Target: YdhG-like domain-containing protein from Bacillota

Target sequence: MTIQSYINHGEGAFKEQYTLLFNAIQSSIPDGFELVMQYNMPSFVVPLSLYPKGYRGDPTVPLPFISLGYQKHHIGFYHMGIYAQPEILSWFESSYQQSVPTKLNMGKSCIRFTKNTEIPIQLIQDLVAKITPDDWIEIYENS

Starting minibinder sequence: ETALVREFREVLERARGGDPDALRRLRRLYMRLDDDEFAQVMDDLDETFAEEGRSELGMYVESPDFEEDDVDRILAQ

Modelled complex:
């Protein structure tokens, strides 16, 4: 499945939310990440040309950074580094509570948006912009 | 709590150990949950898959786009 065909296979409110969020991430993510189909969903990764060790020592699997998926009950926004950076996490949680009237639905790498939740696009863009590929490599190796 | 939620929680306990059959069954049960049932198990799911690269297992369980045996590839990583 290609990136564009994945985006287009969604329906209704989820497709509208996914498309807006995907475009916002793509426009805000620092240069050097590569967009691929990993985990059967659009994923921004550190390419193997930049980090040949790969994910968990597997040189065939690029180091993942952000993934965005249509899940059964929600859109899943996966940010692999947010919990490794306490200052970023604290800022994000605080900013979310100030910006969004509904409770933040967050696991340790996943933020969930249900179909009637307004996504804080600017806040997501601000988060996405904070970590470059070189930053993520350093965070990953030191976590 | 519905019978489906109860079964989901029982299978989730077996899945904590990384048993691939438990993970496949958990995914099948997850796809049957309605939104209210999903809300009841969300915290349990997050606790189970939050540690040490277990985010990929959560992706597997929650996504309709995985094949059932993709769990074996994820566990081999």
């Amino acid at each position: 499945m290609t990136i564009q065909s994945y985006i287009n296979h969604g329906e209704g409110a989820f497709k509208e939310q996914y498309t807006l969020l995907f475009n916002a991430i793509q426009s805000s993510i620092p240069d050097g990440f590569e967009l691929v189909m990993q985990y059967n969903m659009p994923s921004f990764v550190v390419p193997l040309s930049l980090y040949p060790k790969g994910y968990r020592g597997d040189p065939t699997v690029p180091l993942p950074f952000i993934s965005l998926g249509y899940q059964k009950h929600h859109i899943g926004f996966y940010h692999m580094g947010i919990y490794a950076q306490p200052e970023i996490l604290s800022w994000f949680e605080s900013s979310y509570q100030q910006s969004v009237p509904t409770k933040l639905n967050m696991g340790k790498s996943c933020i969930r948006f249900t179909k009637n939740t307004e996504i804080p696009i600017q806040l997501i863009q601000d988060l996405v912009a904070k970590i470059t590929p070189d930053d993520w490599i350093e965070i990953y190796e030191n976590s | 709590e519905t019978a489906l939620v109860r079964e989901f929680r029982e299978v989730l306990e077996r899945a904590r150990g990384g048993d691939p059959d438990a993970l496949r069954r958990l995914r099948r049960l997850y796809m049957r949950l309605d939104d209210d049932e999903f809300a009841q198990v969300m915290d349990d799911l997050d606790e189970t898959f939050a540690e040490e690269g277990r985010s990929e297992l959560g992706m597997y369980v929650e996504s309709p786009d995985f094949e059932e045996d993709d769990v074996d590839r994820i566990l081999a990583q």

All structures and binding effects described here are computed predictions; none has been measured.

## Trial 1: D35Y and F66D

In the starting binder, Asp35 hydrogen-bonds to target His73, and Phe66 rests against target Tyr39 and Asn40. Together, D35Y and F66D are predicted to weaken binding greatly, and both are dropped. The variant cannot be placed reliably, so its contacts are unknown. Losing either the hydrogen bond or the aromatic packing could be responsible.

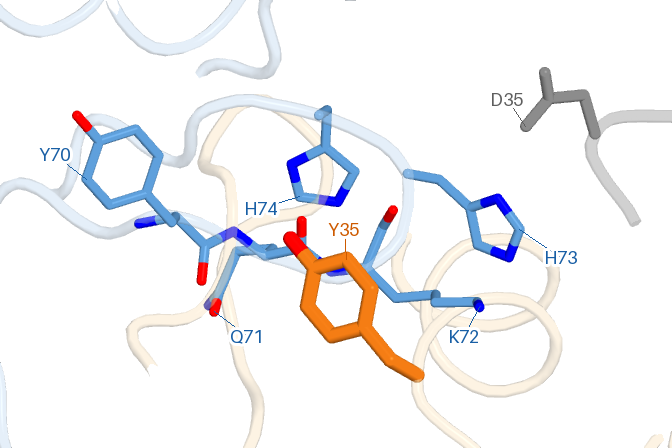
D35Y overlaid on the earlier pose near target His73 and His74, with the old side chain gray, the new one orange and target residues blue. Throughout, dashed lines are the polar contacts of just the one model drawn; the description keeps to bonds found in a majority of the models.

## Trial 2: E56W and D65I

E56W replaces a helix 4 glutamate that packs against and hydrogen-bonds to target Tyr39 and Tyr55. D65I replaces a loop aspartate bonded to target His9. Predicted affinity falls sharply, so the starting design stands. No dependable pose emerges, but neither new side chain can accept hydrogen bonds as the carboxylates do, which may matter.

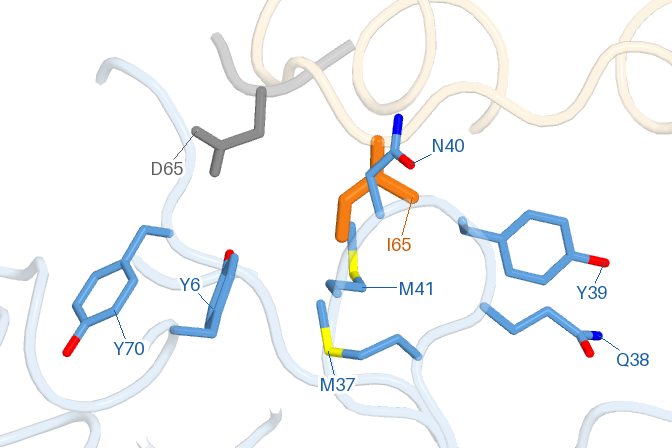
D65I overlaid on the earlier pose, with target Tyr6, Tyr39, Asn40 and Tyr70.

## Trial 3: D65G and F66S

These changes shrink binder Asp65, the partner of target His9, and binder Phe66, which lies on target Tyr39 and Asn40. Predicted binding is weaker, and neither is kept. Both new residues lack a steady target contact and the binder docks differently, suggesting that this loop helps set its orientation.

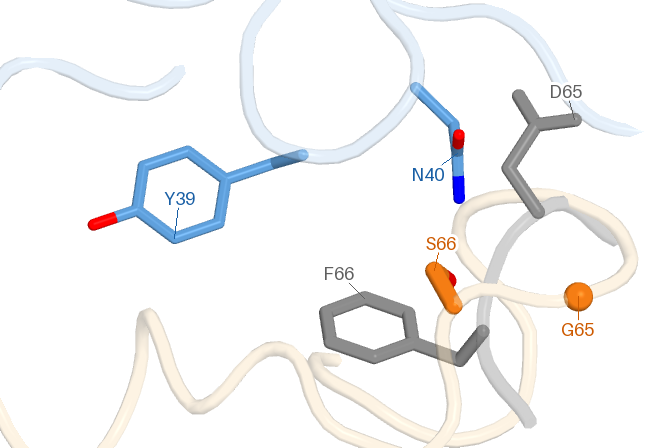
D65G and F66S near target Tyr39 and Asn40, with the old binder overlaid on the new pose.

## Trial 4: G53E and Q77Y

Binder Gly53 only grazes target Tyr55 and Arg56, as binder Gln77 does target Tyr55 and Val61. With G53E and Q77Y, predicted affinity is essentially unchanged, and the pair is not adopted. The new Glu53 makes a backbone hydrogen bond with target Arg56, while the new Tyr77 skims target Arg56, Asp58 and Val61. Binder Asp65 loses its bond to target His9, perhaps cancelling any gain.

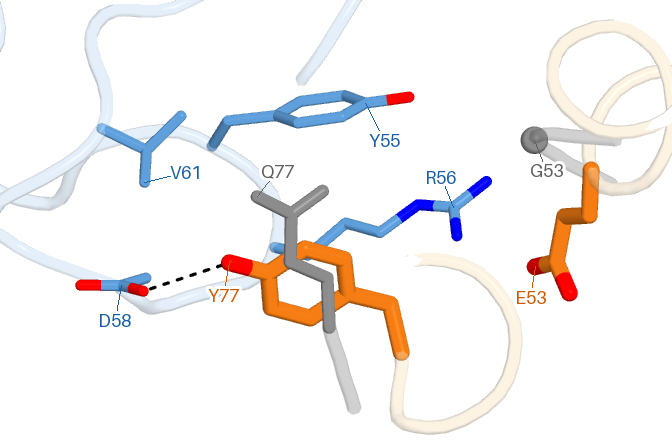
G53E and Q77Y beside target Tyr55, Arg56, Asp58 and Val61.

## Trial 5: M42Q and L45M

In the binder's helix 3, Met42 packs against target Asn105 and Arg112, while Leu45 has no lasting target contact. M42Q with L45M is predicted to strengthen binding, and this becomes the best design so far. The new Gln42 hydrogen-bonds to target Asn105, and binder Met45 stays off the target. An amide probably suits these polar neighbours better than methionine does, though the two changes are not separated.

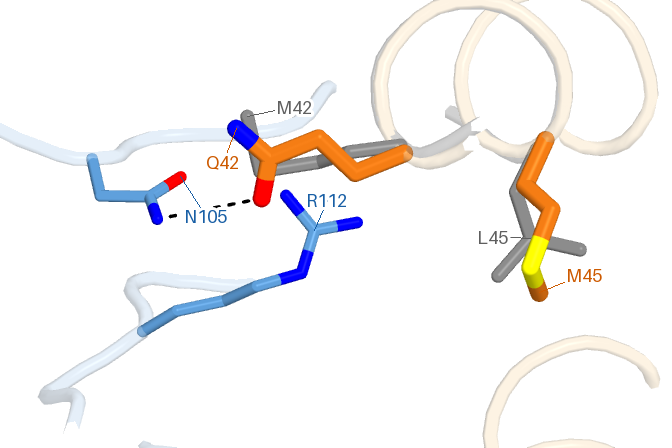
M42Q and L45M with target Asn105 and Arg112.

## Trial 6: Q42R and F66P

Q42R replaces the glutamine bonded to target Asn105, and F66P removes the ring lying on target Tyr39 and Asn40. Predicted binding is much weaker, and both are discarded. Binder Arg42 touches target Asn105 without the hydrogen bond, and binder Pro66 hardly reaches target Asn40. Both losses may contribute, as may the positive charge near target Arg112.

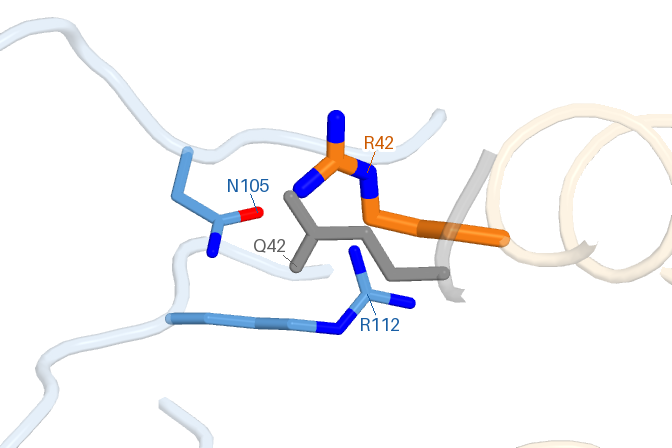
Q42R beside target Asn105 and Arg112.

## Trial 7: D34E and D70L

In the best design so far, Asp34 brushes target His73 and Asp70 brushes target Asn40. Predicted affinity falls with D34E and D70L, so both aspartates stay. Binder Glu34 remains marginal, Leu70 has no steady contact, and binder Asp46 stops packing against target Gly107. These small differences do not clearly explain the result.

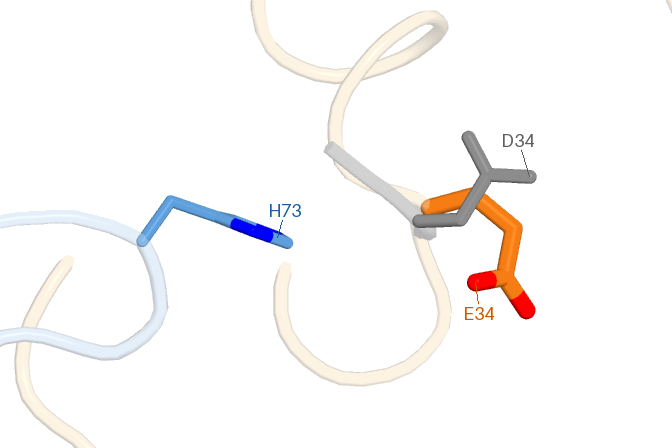
D34E beside target His73.

## Trial 8: M31Q

Met31, in the binder's helix 2, lies against target Lys72. M31Q alone is predicted to weaken binding and is set aside. The glutamine scarcely meets that lysine, and binder Glu62 loses both its backbone bond with it and its packing on target Gln71. Methionine probably suits the lysine's hydrocarbon stem and helps hold the neighbouring backbones together.

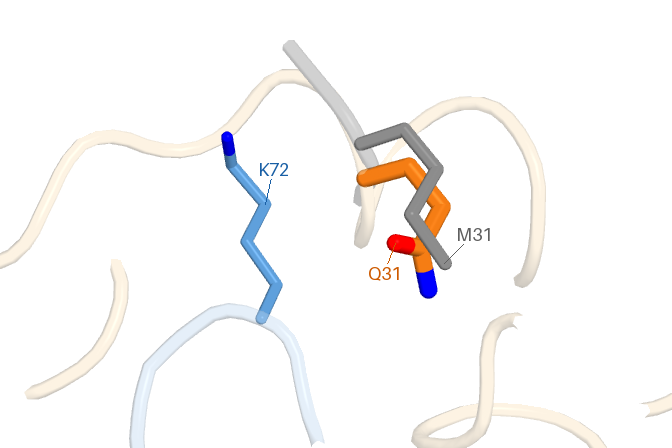
M31Q beside target Lys72.

## Trial 9: L33Q and D46E

Binder Leu33 makes a backbone hydrogen bond to target His73, while binder Asp46 sits against target Gly107 and forms a salt bridge with target Arg112. With L33Q and D46E, predicted binding is weaker, and neither goes forward. The backbone bond and salt bridge survive, but the glycine contact goes, as do binder Gln42's bond to target Asn105 and binder Phe38's packing on target His74. The longer acid may fit less snugly, although L33Q could also be responsible.

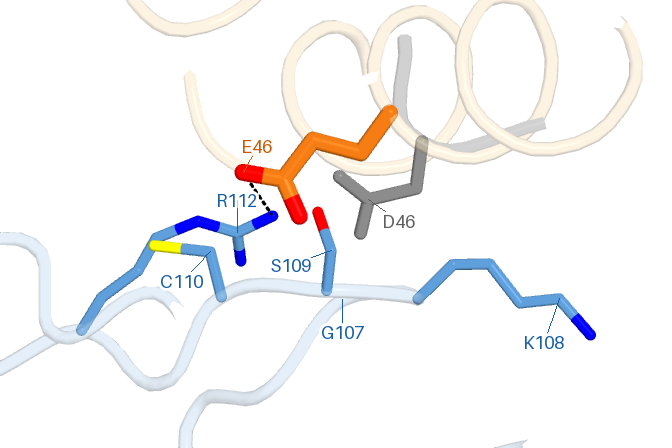
D46E near target Gly107, Lys108, Ser109 and Arg112, with the old binder overlaid on the new pose.

## Trial 10: S55I

Ser55, in the binder's helix 4, rests on target Ser109. Predicted affinity rises with S55I, which joins the best design so far. The isoleucine packs against target Met80, and binder Glu52 gains contact with target Tyr55. A larger nonpolar side chain likely helps by covering a methionine that serine leaves open.

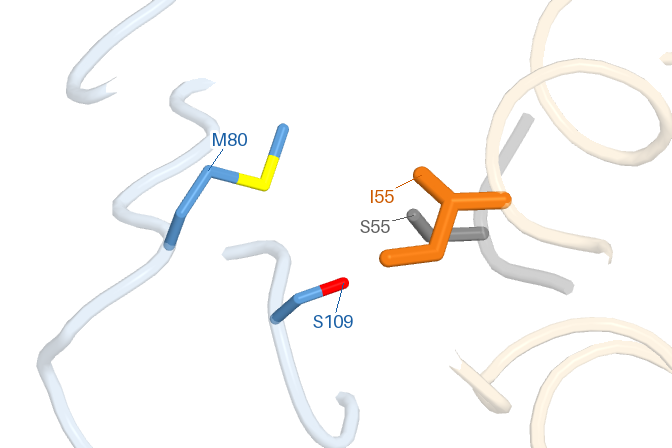
S55I with target Met80 and Ser109.

## Trial 11: F38M and Q42K

Binder Phe38 lies against target His73 and His74, and binder Gln42 bonds to target Asn105. F38M with Q42K is predicted to weaken binding, and both are dropped. Of the two histidines, the methionine reaches only target His73, and the lysine touches target Asn105 without a hydrogen bond. Either loss could account for the decline.

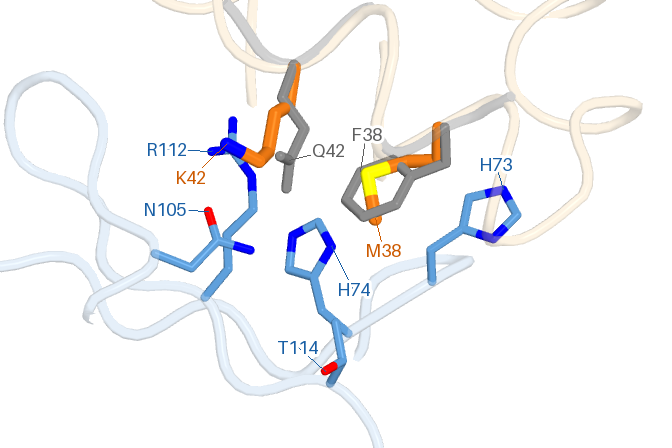
F38M and Q42K with target His73, His74, Asn105 and Arg112.

## Trial 12: D34A and M59G

D34A trims a residue that only skims target His73. M59G removes a side chain nestled among target Tyr39, Met41 and Tyr78. Predicted affinity falls steeply, and the pair is rejected. No reliable pose is found. M59G is the likelier cause, since glycine gives up hydrophobic packing and tends to destabilize helices, but it is not tested alone.

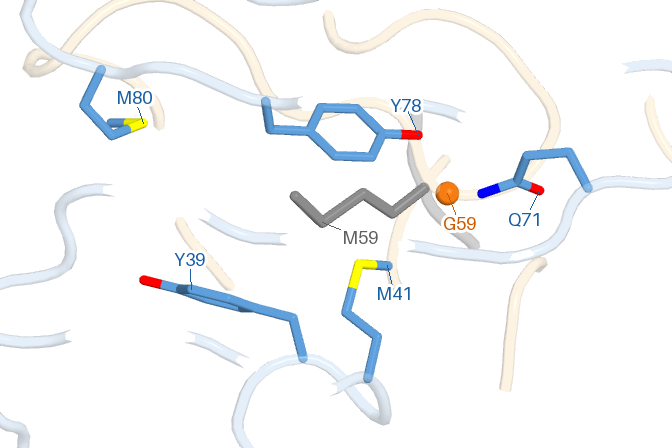
M59G with target Tyr39, Met41 and Tyr78.

## Trial 13: S63E and F66V

Binder Ser63 now lightly touches target Tyr70 and Gln71, and binder Phe66 leans on target Asn40. After S63E and F66V, predicted binding is far weaker, so neither is retained. The binder adopts another pose, in which its Glu63 grazes target Asn40 and its Val66 has no stable contact. Again, this loop appears to help position the binder.

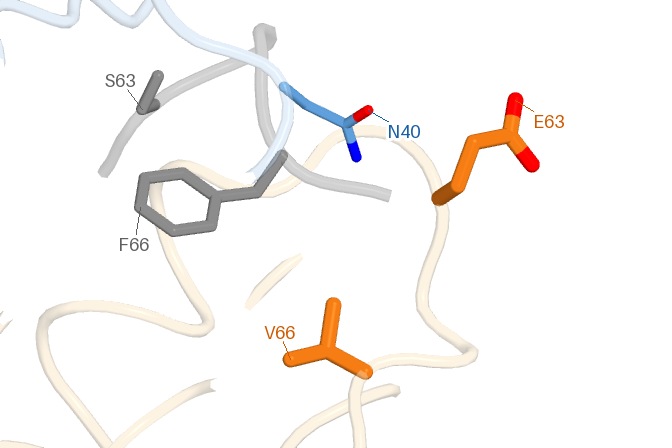
S63E and F66V near target Asn40, with the old binder overlaid on the new pose.

## Trial 14: Q42E and I55P

Q42E puts a charge on the partner of target Asn105, and I55P replaces the isoleucine covering target Met80. Predicted affinity falls, and the best design so far stands. The glutamate keeps the hydrogen bond and the proline touches target Met80 and Ser109, so these contacts explain little. Proline may disturb helix 4, and binder Arg54 now approaches target Arg56, a possible source of repulsion.

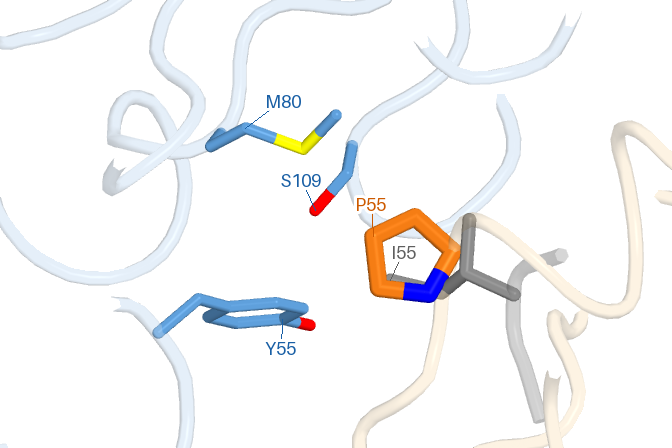
I55P with target Tyr55, Met80 and Ser109.

## Trial 15: M59L

M59L puts leucine in place of the methionine packed among target Tyr39, Met41 and Tyr78. This single change is predicted to weaken binding greatly and is not kept. The pose shifts, leaving the leucine with just a backbone hydrogen bond to target Gln71. Binder Glu62 and Asp65 lose their bonds to target Lys72 and His9, respectively. The site seems to need methionine's reach and flexibility as well as its hydrophobicity.

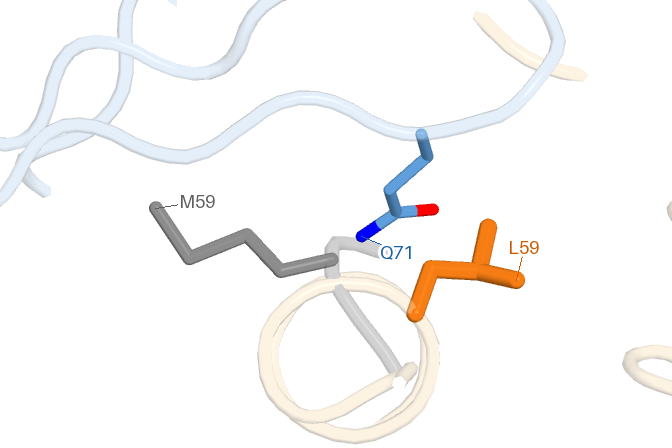
M59L near target Gln71, with the old binder overlaid on the new pose.

## Trial 16: L33V and F38I

Binder Leu33 has a backbone bond to target His73, and binder Phe38 spans target His73 and His74. Predicted binding is much weaker with L33V and F38I, and both are discarded. Valine preserves the backbone bond, but isoleucine misses target His74, as methionine does in trial 11. A flat ring may be needed to cover both histidines, though neither trial isolates position 38.

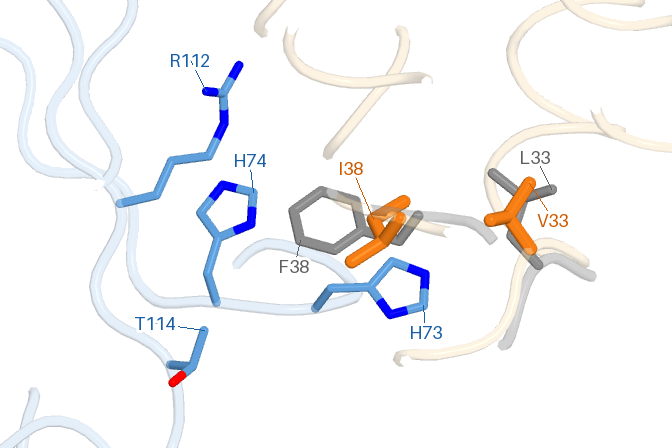
L33V and F38I with target His73, His74, Arg112 and Thr114.

## Trial 17: D65Y and F66T

Binder Asp65 touches and hydrogen-bonds to target His9, while binder Phe66 contacts target Asn40. Predicted affinity falls sharply with D65Y and F66T, so the loop stays as it is. The tyrosine lies against target His9 and Tyr70 without the hydrogen bond, and the threonine still meets target Asn40. This packing apparently cannot replace the carboxylate, the phenyl ring, or both.

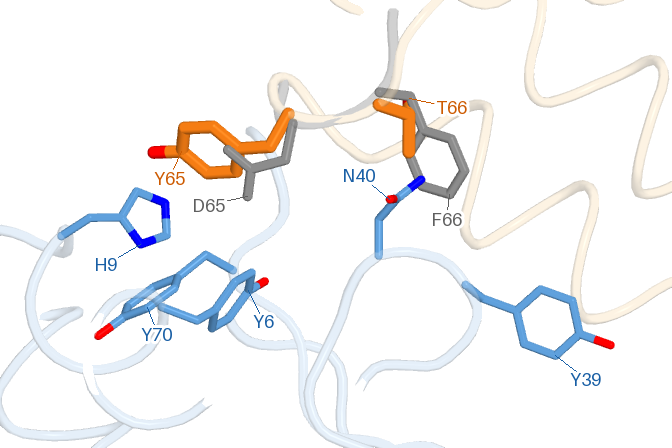
D65Y and F66T with target His9, Tyr39, Asn40 and Tyr70.

## Trial 18: M45L and G58L

Neither Met45 nor Gly58 of the binder has a steady target contact. M45L, which restores the original leucine, together with G58L is predicted to strengthen binding, and both are kept. Binder Leu45 stays off the target, and Leu58 only brushes target Tyr78 and Ser109. Elsewhere, target Arg112 gains hydrogen bonds with binder Gln42 and a salt bridge with binder Asp43. The benefit may be indirect, perhaps from steadying helix 4 by replacing its glycine.

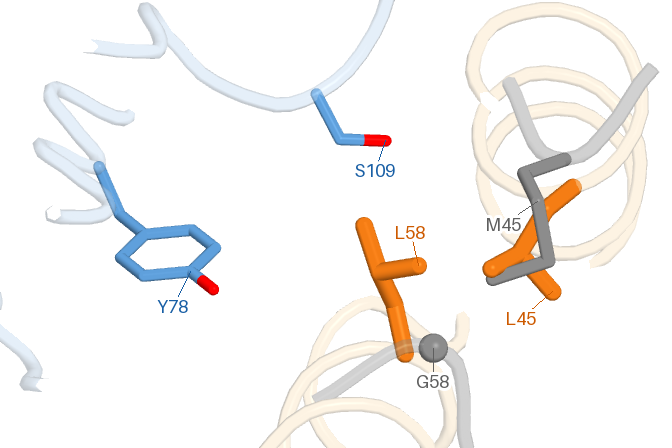
M45L and G58L with target Tyr78 and Ser109.

## The final design and what the target favors

The best design overall comes from trial 18 and differs from the start by M42Q, S55I and G58L. Its predicted binding is far stronger than the starting design's, and its interface is modelled with confidence.

Final sequence: ETALVREFREVLERARGGDPDALRRLRRLYMRLDDDEFAQVQDDLDETFAEEGRIELLMYVESPDFEEDDVDRILAQ

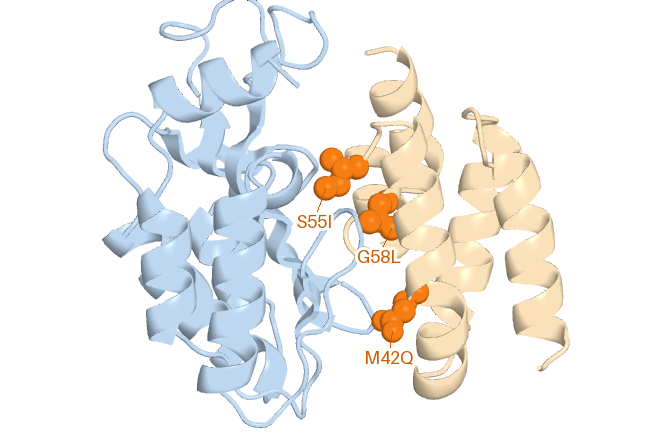
The final complex, with the target pale blue, the binder pale orange and side chains that differ from the start as orange spheres.

The predictions favor nonpolar side chains of particular shapes. Single changes give the clearest evidence: binder Met59 among target Tyr39, Met41 and Tyr78, binder Ile55 on target Met80, and binder Met31 along target Lys72. Paired changes suggest keeping aromatic rings at binder position 38, against target His73 and His74, and at 66, against target Tyr39 and Asn40. They also lean toward leucine over glycine at binder position 58.

Around this packing, the predictions favor well-matched polar groups on the binder, again on paired evidence: an amide at 42 for target Asn105 and Arg112, a short acid at 46 for target Arg112 and the Gly107 to Ser109 loop, and aspartate at 65 for target His9.

They disfavor leucine at binder position 59 and glutamine at 31. Less certainly, they also argue against positive charge at 42, proline at 55, and removing either of those aromatic rings.